Sequence variation in a minibinder against YbeY

The target is the endoribonuclease YbeY from Cyanobacteriota. Its binding site combines a largely nonpolar stretch of strands, a neighbouring helix and surrounding loops, with acidic side chains at several points.

Target sequence: MSPLPPASPLPELDFAYGAPEQGPWNDPVGEERWQALLCLWLADLQPELPAGLRAPAYSLGLQFCDDASIAELNGSWRQKPEATDVLAFAAQGGEPDQRQPLPPGEPLELGDIVISLETAARQRDPALGLDGELLFLASHGLLHLLGWDHPDDQQLAAMLERQQRLLALSPLNLSPAEIGGNVPIP

Starting binder, 69 residues: MPDLDPYYFDFRWLSPESQREYLALFREQRRIRVAMAASGRPLSSAEQLGFVLEALELARALLERDARQ

The binder's N-terminal loop pairs its backbone with target A88. Helix 1 lies over target D14, A91 and E109, while helix 2 runs from target Q63 and C65 toward L73, W77 and F89. All structures and outcomes here are computational predictions, and none has been measured. Each step mutates the current lead, the best design so far, and is compared with it.

Step 1. The pair L23I and R27K in helix 1 is predicted to be tolerated, without benefit. Binder L23 rests against target E109, whereas isoleucine meets A91 and Q92. Binder R27 only grazes target E106 and E109, while lysine forms a salt bridge with the first and lies against the second. These added contacts bring no net gain, and the starting design remains the current lead.

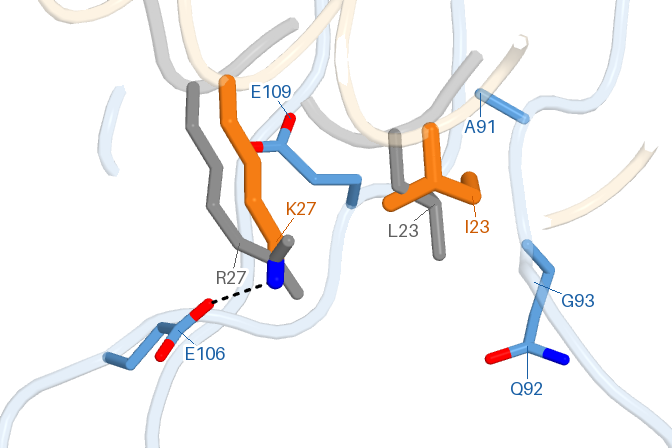
Binder mutations L23I and R27K, with old side chains in gray, new ones in orange, and target A91, Q92, E106 and E109 in blue. These views use one predicted model apiece and draw its polar contacts as dashes; some don't hold up in repeat predictions, and the text doesn't count them.

Step 2. Together, D3A and L49R are predicted to impair binding severely. Binder L49, in helix 2, sits against target Q63 and C65; arginine keeps C65 but exchanges Q63 for S69. Loop position 3 goes from no steady contact to brushing target D85. A charge on a surface suited to leucine is the likelier cause, although the mutations are not separated. Neither is kept.

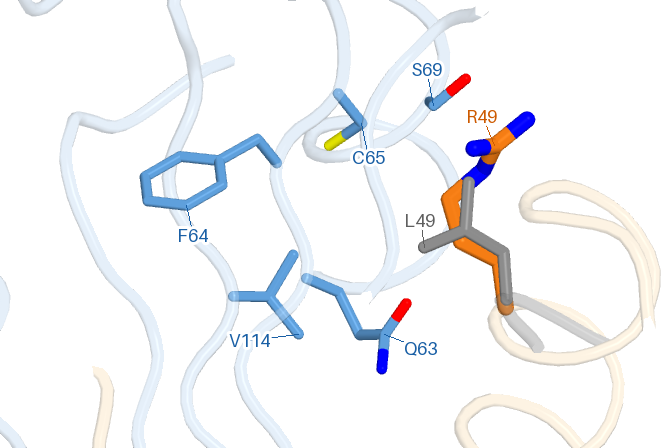
Binder L49R with target Q63, C65, S69 and V114.

Step 3. L49K alone is expected to reduce affinity sharply. The lysine leaves target Q63 and C65 for a hydrogen bond with S69 and a salt bridge with E72. These polar bonds apparently cannot replace the leucine's packing, so L49 stays.

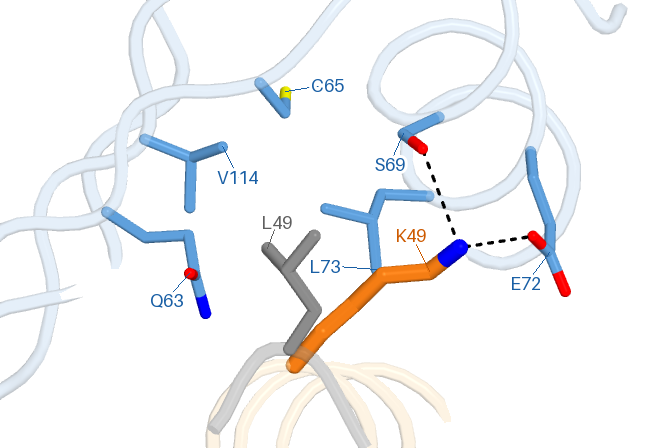
Binder L49K with target Q63, C65, S69 and E72.

Step 4. Combining D3N with L49P is predicted to be highly damaging. The variant cannot be placed reliably on the target, so its contacts are unknown. Binder D3 has no steady contact to lose, which points to the proline: it lacks a backbone amide hydrogen and may distort helix 2, besides removing the leucine from target Q63 and C65. The pair is discarded.

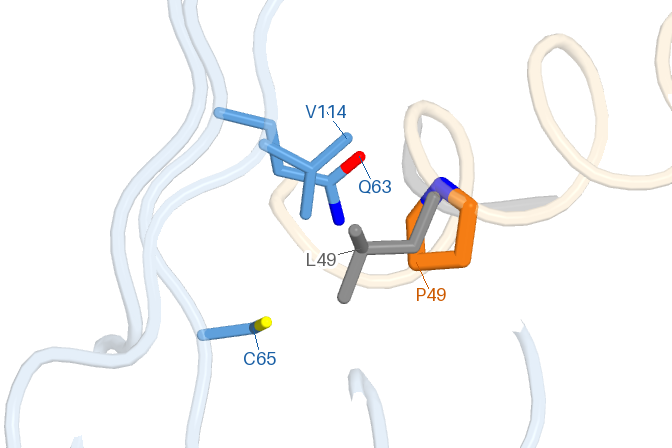
Binder L49P with target Q63, C65 and V114.

Step 5. F11L, in the binder's loop, leaves predicted binding about the same. Phenylalanine covers target A91, Q92 and G93, while leucine retains only G93, suggesting that the ring contributes little. The current lead is unchanged.

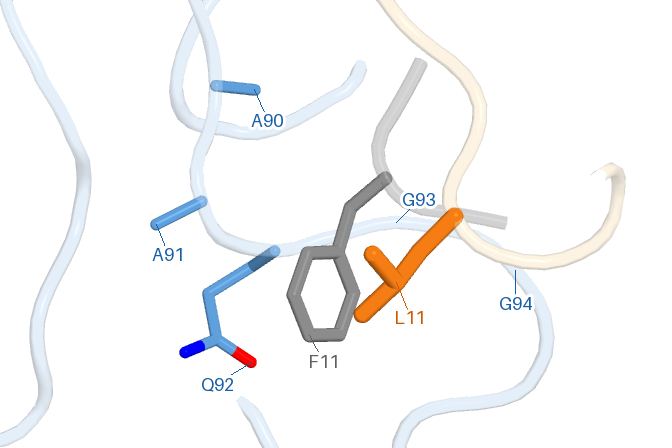
Binder F11L with target A91, Q92 and G93.

Step 6. F11L with F26N is predicted to impair binding greatly. Binder L11 now touches target A91 and G93. In helix 1, the F26 ring spans target A91, E109 and G111, but asparagine reaches only E109. Since F11L alone is tolerated, the loss probably comes from replacing a large nonpolar group with a small polar one at position 26. Both mutations are dropped.

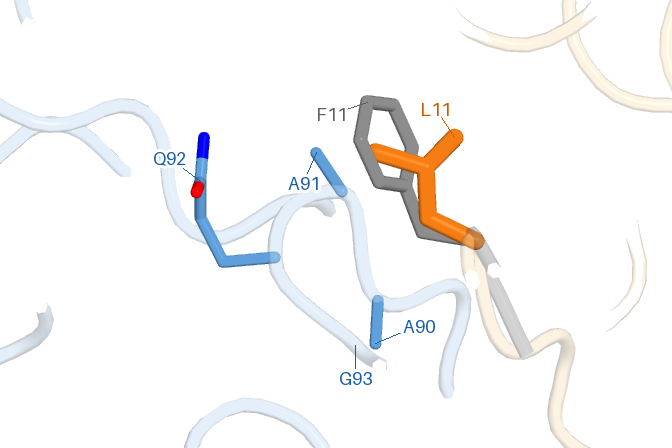
Binder F11L with target A90, A91, Q92 and G93.

Step 7. F26I and L53V are together expected to reduce affinity. Binder I26 keeps only target E109 among the ring's partners, and V53 scarcely reaches target L73, against which leucine packs. The neighbouring binder V52 also loses L73. Thinner packing at either site could be responsible, and neither mutation is retained.

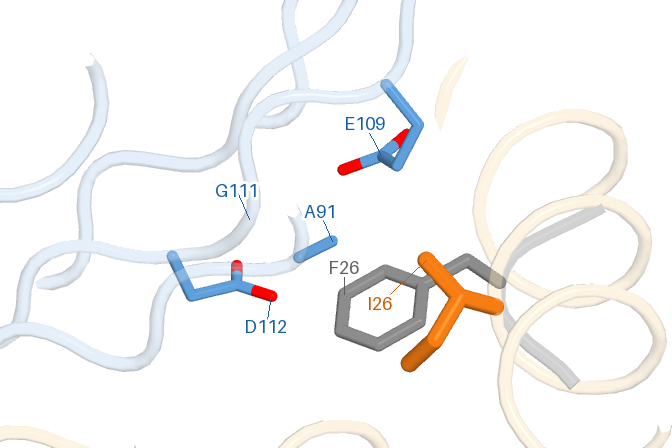
Binder F26I with target A91, E109 and G111.

Step 8. A55K is predicted to improve binding. Alanine at this helix 2 position has no steady target contact, but lysine is long enough to form a salt bridge with target D112. The gain plausibly comes from adding a complementary charge without giving up a packed side chain, in contrast to L49K. This variant becomes the current lead.

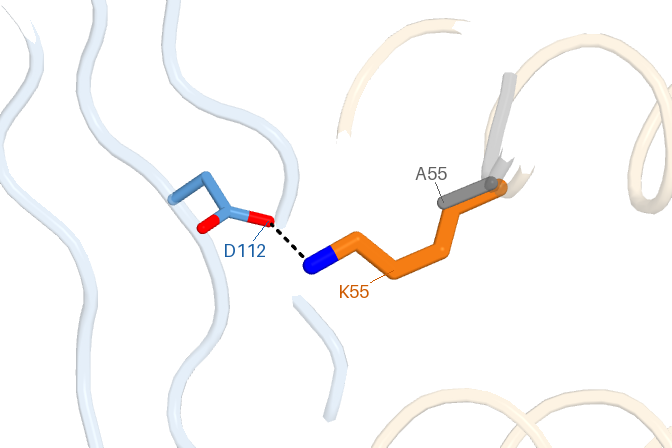
Binder A55K with target D112.

Step 9. The combination of F11A and E57K is predicted to be advantageous. Binder position 11 keeps target A91 and releases G93, while position 57, previously without a steady partner, just brushes target S76. Nearby in the loop, binder F9 gains a backbone hydrogen bond with target A88, and binder Y8 a hydrogen bond with target D149. Alanine may let the loop settle, or lysine may suit the acidic target; their effects cannot be separated. Both are carried forward.

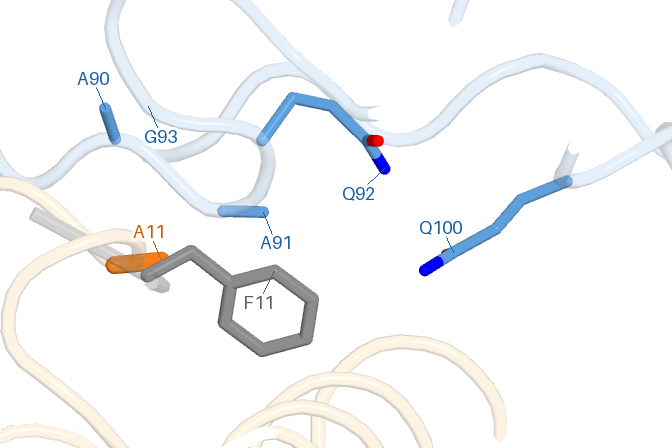
Binder F11A with target A90, A91, Q92 and G93.

Step 10. Y22W with L56A is expected to enhance affinity. Binder Y22, in helix 1, only skims target F89, A90 and A91, whereas tryptophan packs against F89 and A91 and donates a hydrogen bond to the A90 backbone. In helix 2, shortening L56 gives up target L73 but preserves F89. The larger ring and smaller helix 2 residue may complement each other, though neither is tested alone. Both enter the current lead.

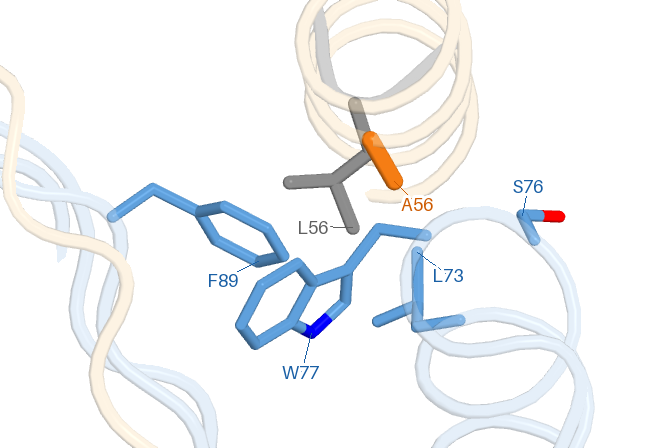
Binder L56A with target L73, W77 and F89.

Step 11. R20Q is predicted to be neutral. Binder R20, in helix 1, leans on target Q100, and glutamine makes no lasting contact. That interaction therefore seems dispensable, but with no gain the current lead stands.

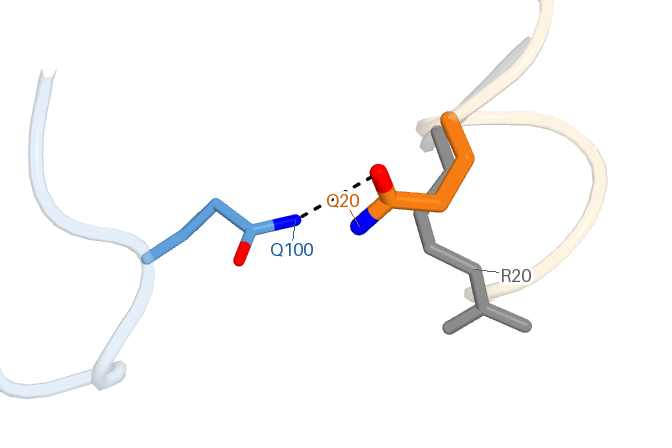
Binder R20Q with target Q100.

Step 12. V34R and A56T are jointly predicted to be tolerated, with no advantage. Binder R34 turns a glancing contact with target D14 into a salt bridge. Binder T56 keeps target F89, adds L73 and W77, and hydrogen-bonds to S76. Meanwhile binder Y7 loses target R78 and binder R60 loses target W77, which may offset the additions. The pair is not adopted.

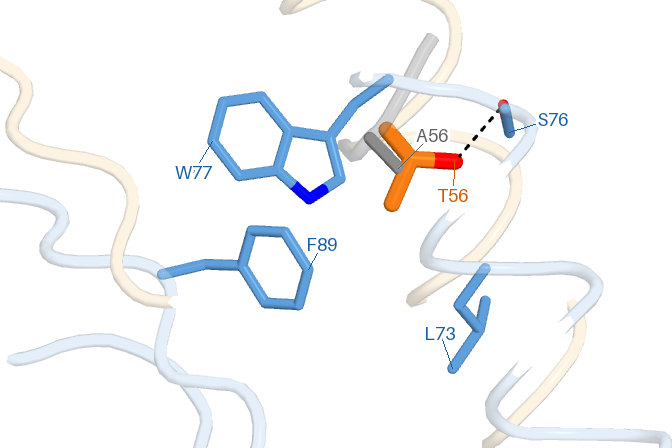
Binder A56T with target L73, S76, W77 and F89.

Step 13. A56Y with R60L is predicted to be damaging. Despite its bulk, binder Y56 packs only against target F89, as alanine does. Binder R60 lies along target W77 and Q79, whereas leucine merely grazes S76. Lost contacts at position 60, crowding at 56, or both could explain the result, and the current lead is kept.

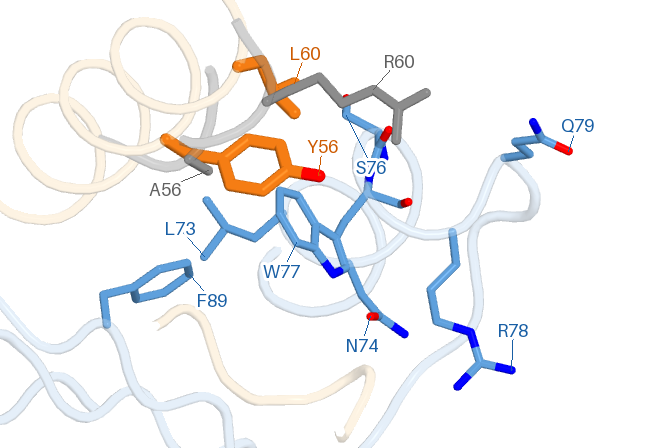
Binder A56Y and R60L with target S76, W77, Q79 and F89.

Step 14. Introducing L4N and F26I is expected to leave affinity essentially unchanged. Binder N4 hydrogen-bonds to target D149, which leucine hardly reaches. Binder I26 loses target G111 but, unlike in step 7, holds A91 as well as E109. An aromatic ring thus appears optional in this setting, although N4 may be compensating. Neither mutation is carried forward.

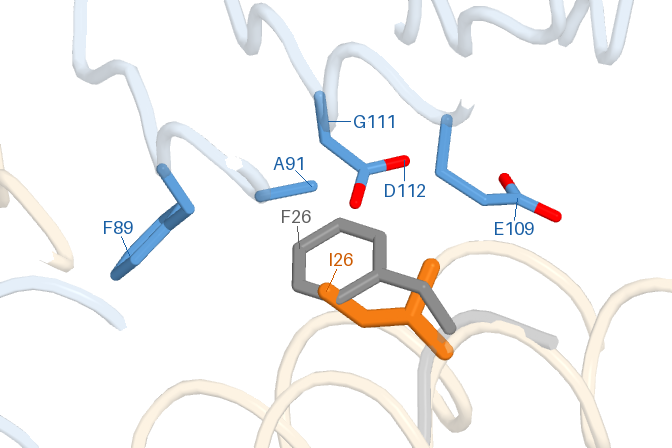
Binder F26I with target F89, A91, E109 and G111.

Step 15. K55H plus A56I is predicted to impair binding. Histidine, usually uncharged, replaces the salt bridge to target D112 with a hydrogen bond. Binder I56 keeps target F89 and adds L73, S76 and W77. Loss of the charge pair would agree with step 8, but the bulkier isoleucine may also contribute. The variant is set aside.

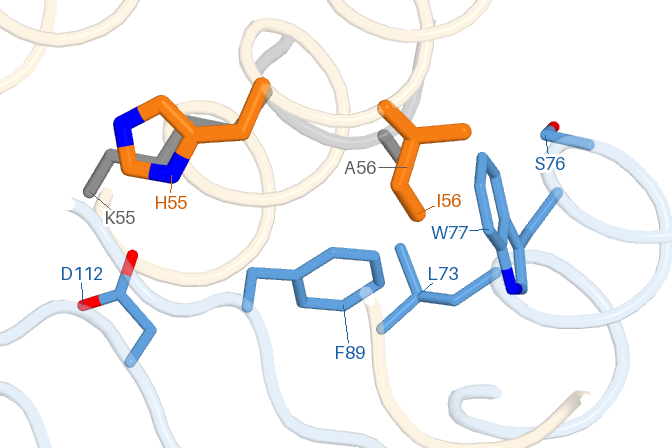
Binder K55H and A56I with target L73, W77, F89 and D112.

Step 16. R20N has no appreciable effect on predicted binding. Like glutamine, asparagine gives up target Q100 without finding another partner, again suggesting that this contact matters little. The current lead retains R20.

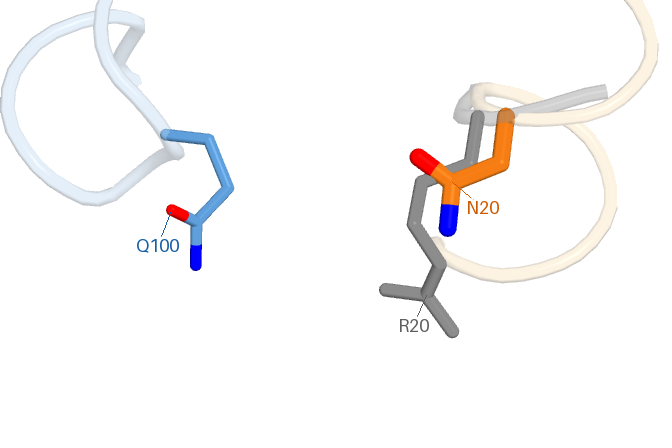
Binder R20N with target Q100.

The best design is the one from step 10. It carries F11A, Y22W, A55K, L56A and E57K, has a confidently modelled interface, and is predicted to bind far better than the starting design.

Final sequence: MPDLDPYYFDARWLSPESQREWLALFREQRRIRVAMAASGRPLSSAEQLGFVLEKAKLARALLERDARQ

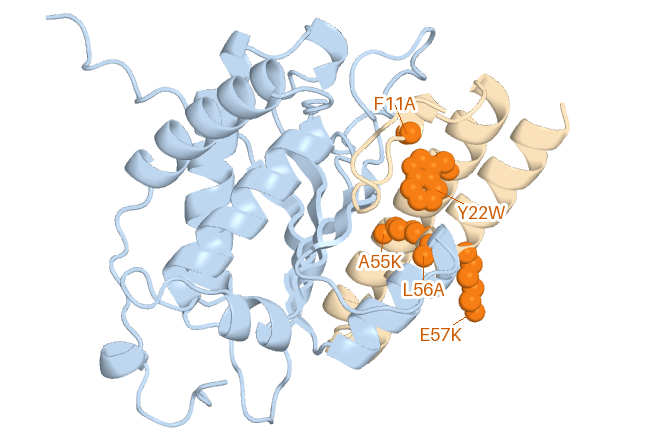
The final complex, with the target in pale blue, the binder in pale orange, and side chains that differ from the start as orange spheres.

Against this target, the predictions favor nonpolar packing supported by well-placed positive charge. The clearest preferences are in binder helix 2: leucine at position 49 against target Q63 and C65, and lysine at 55 opposite target D112. In helix 1 they favor a large nonpolar residue at 26, over target A91 and E109, and tryptophan at 22 paired with alanine at 56, both meeting target F89. Alanine at 11 and lysine at 57 are likewise favored as a pair. The modelled interface also rests on positions never varied here: binder Y7 and F9 pair with the target backbone at A88, binder V52 packs against target L73, F89 and V114, and binder R30 and R33 form salt bridges with target D14.

Binder position 20 appears permissive. The predictions argue most strongly against a positive charge or proline at 49 and a small polar residue at 26. Less certainly, because the evidence comes from paired mutations, they discourage shortening L53, replacing K55 with histidine or R60 with leucine, and placing a bulky side chain at 56 alongside W22.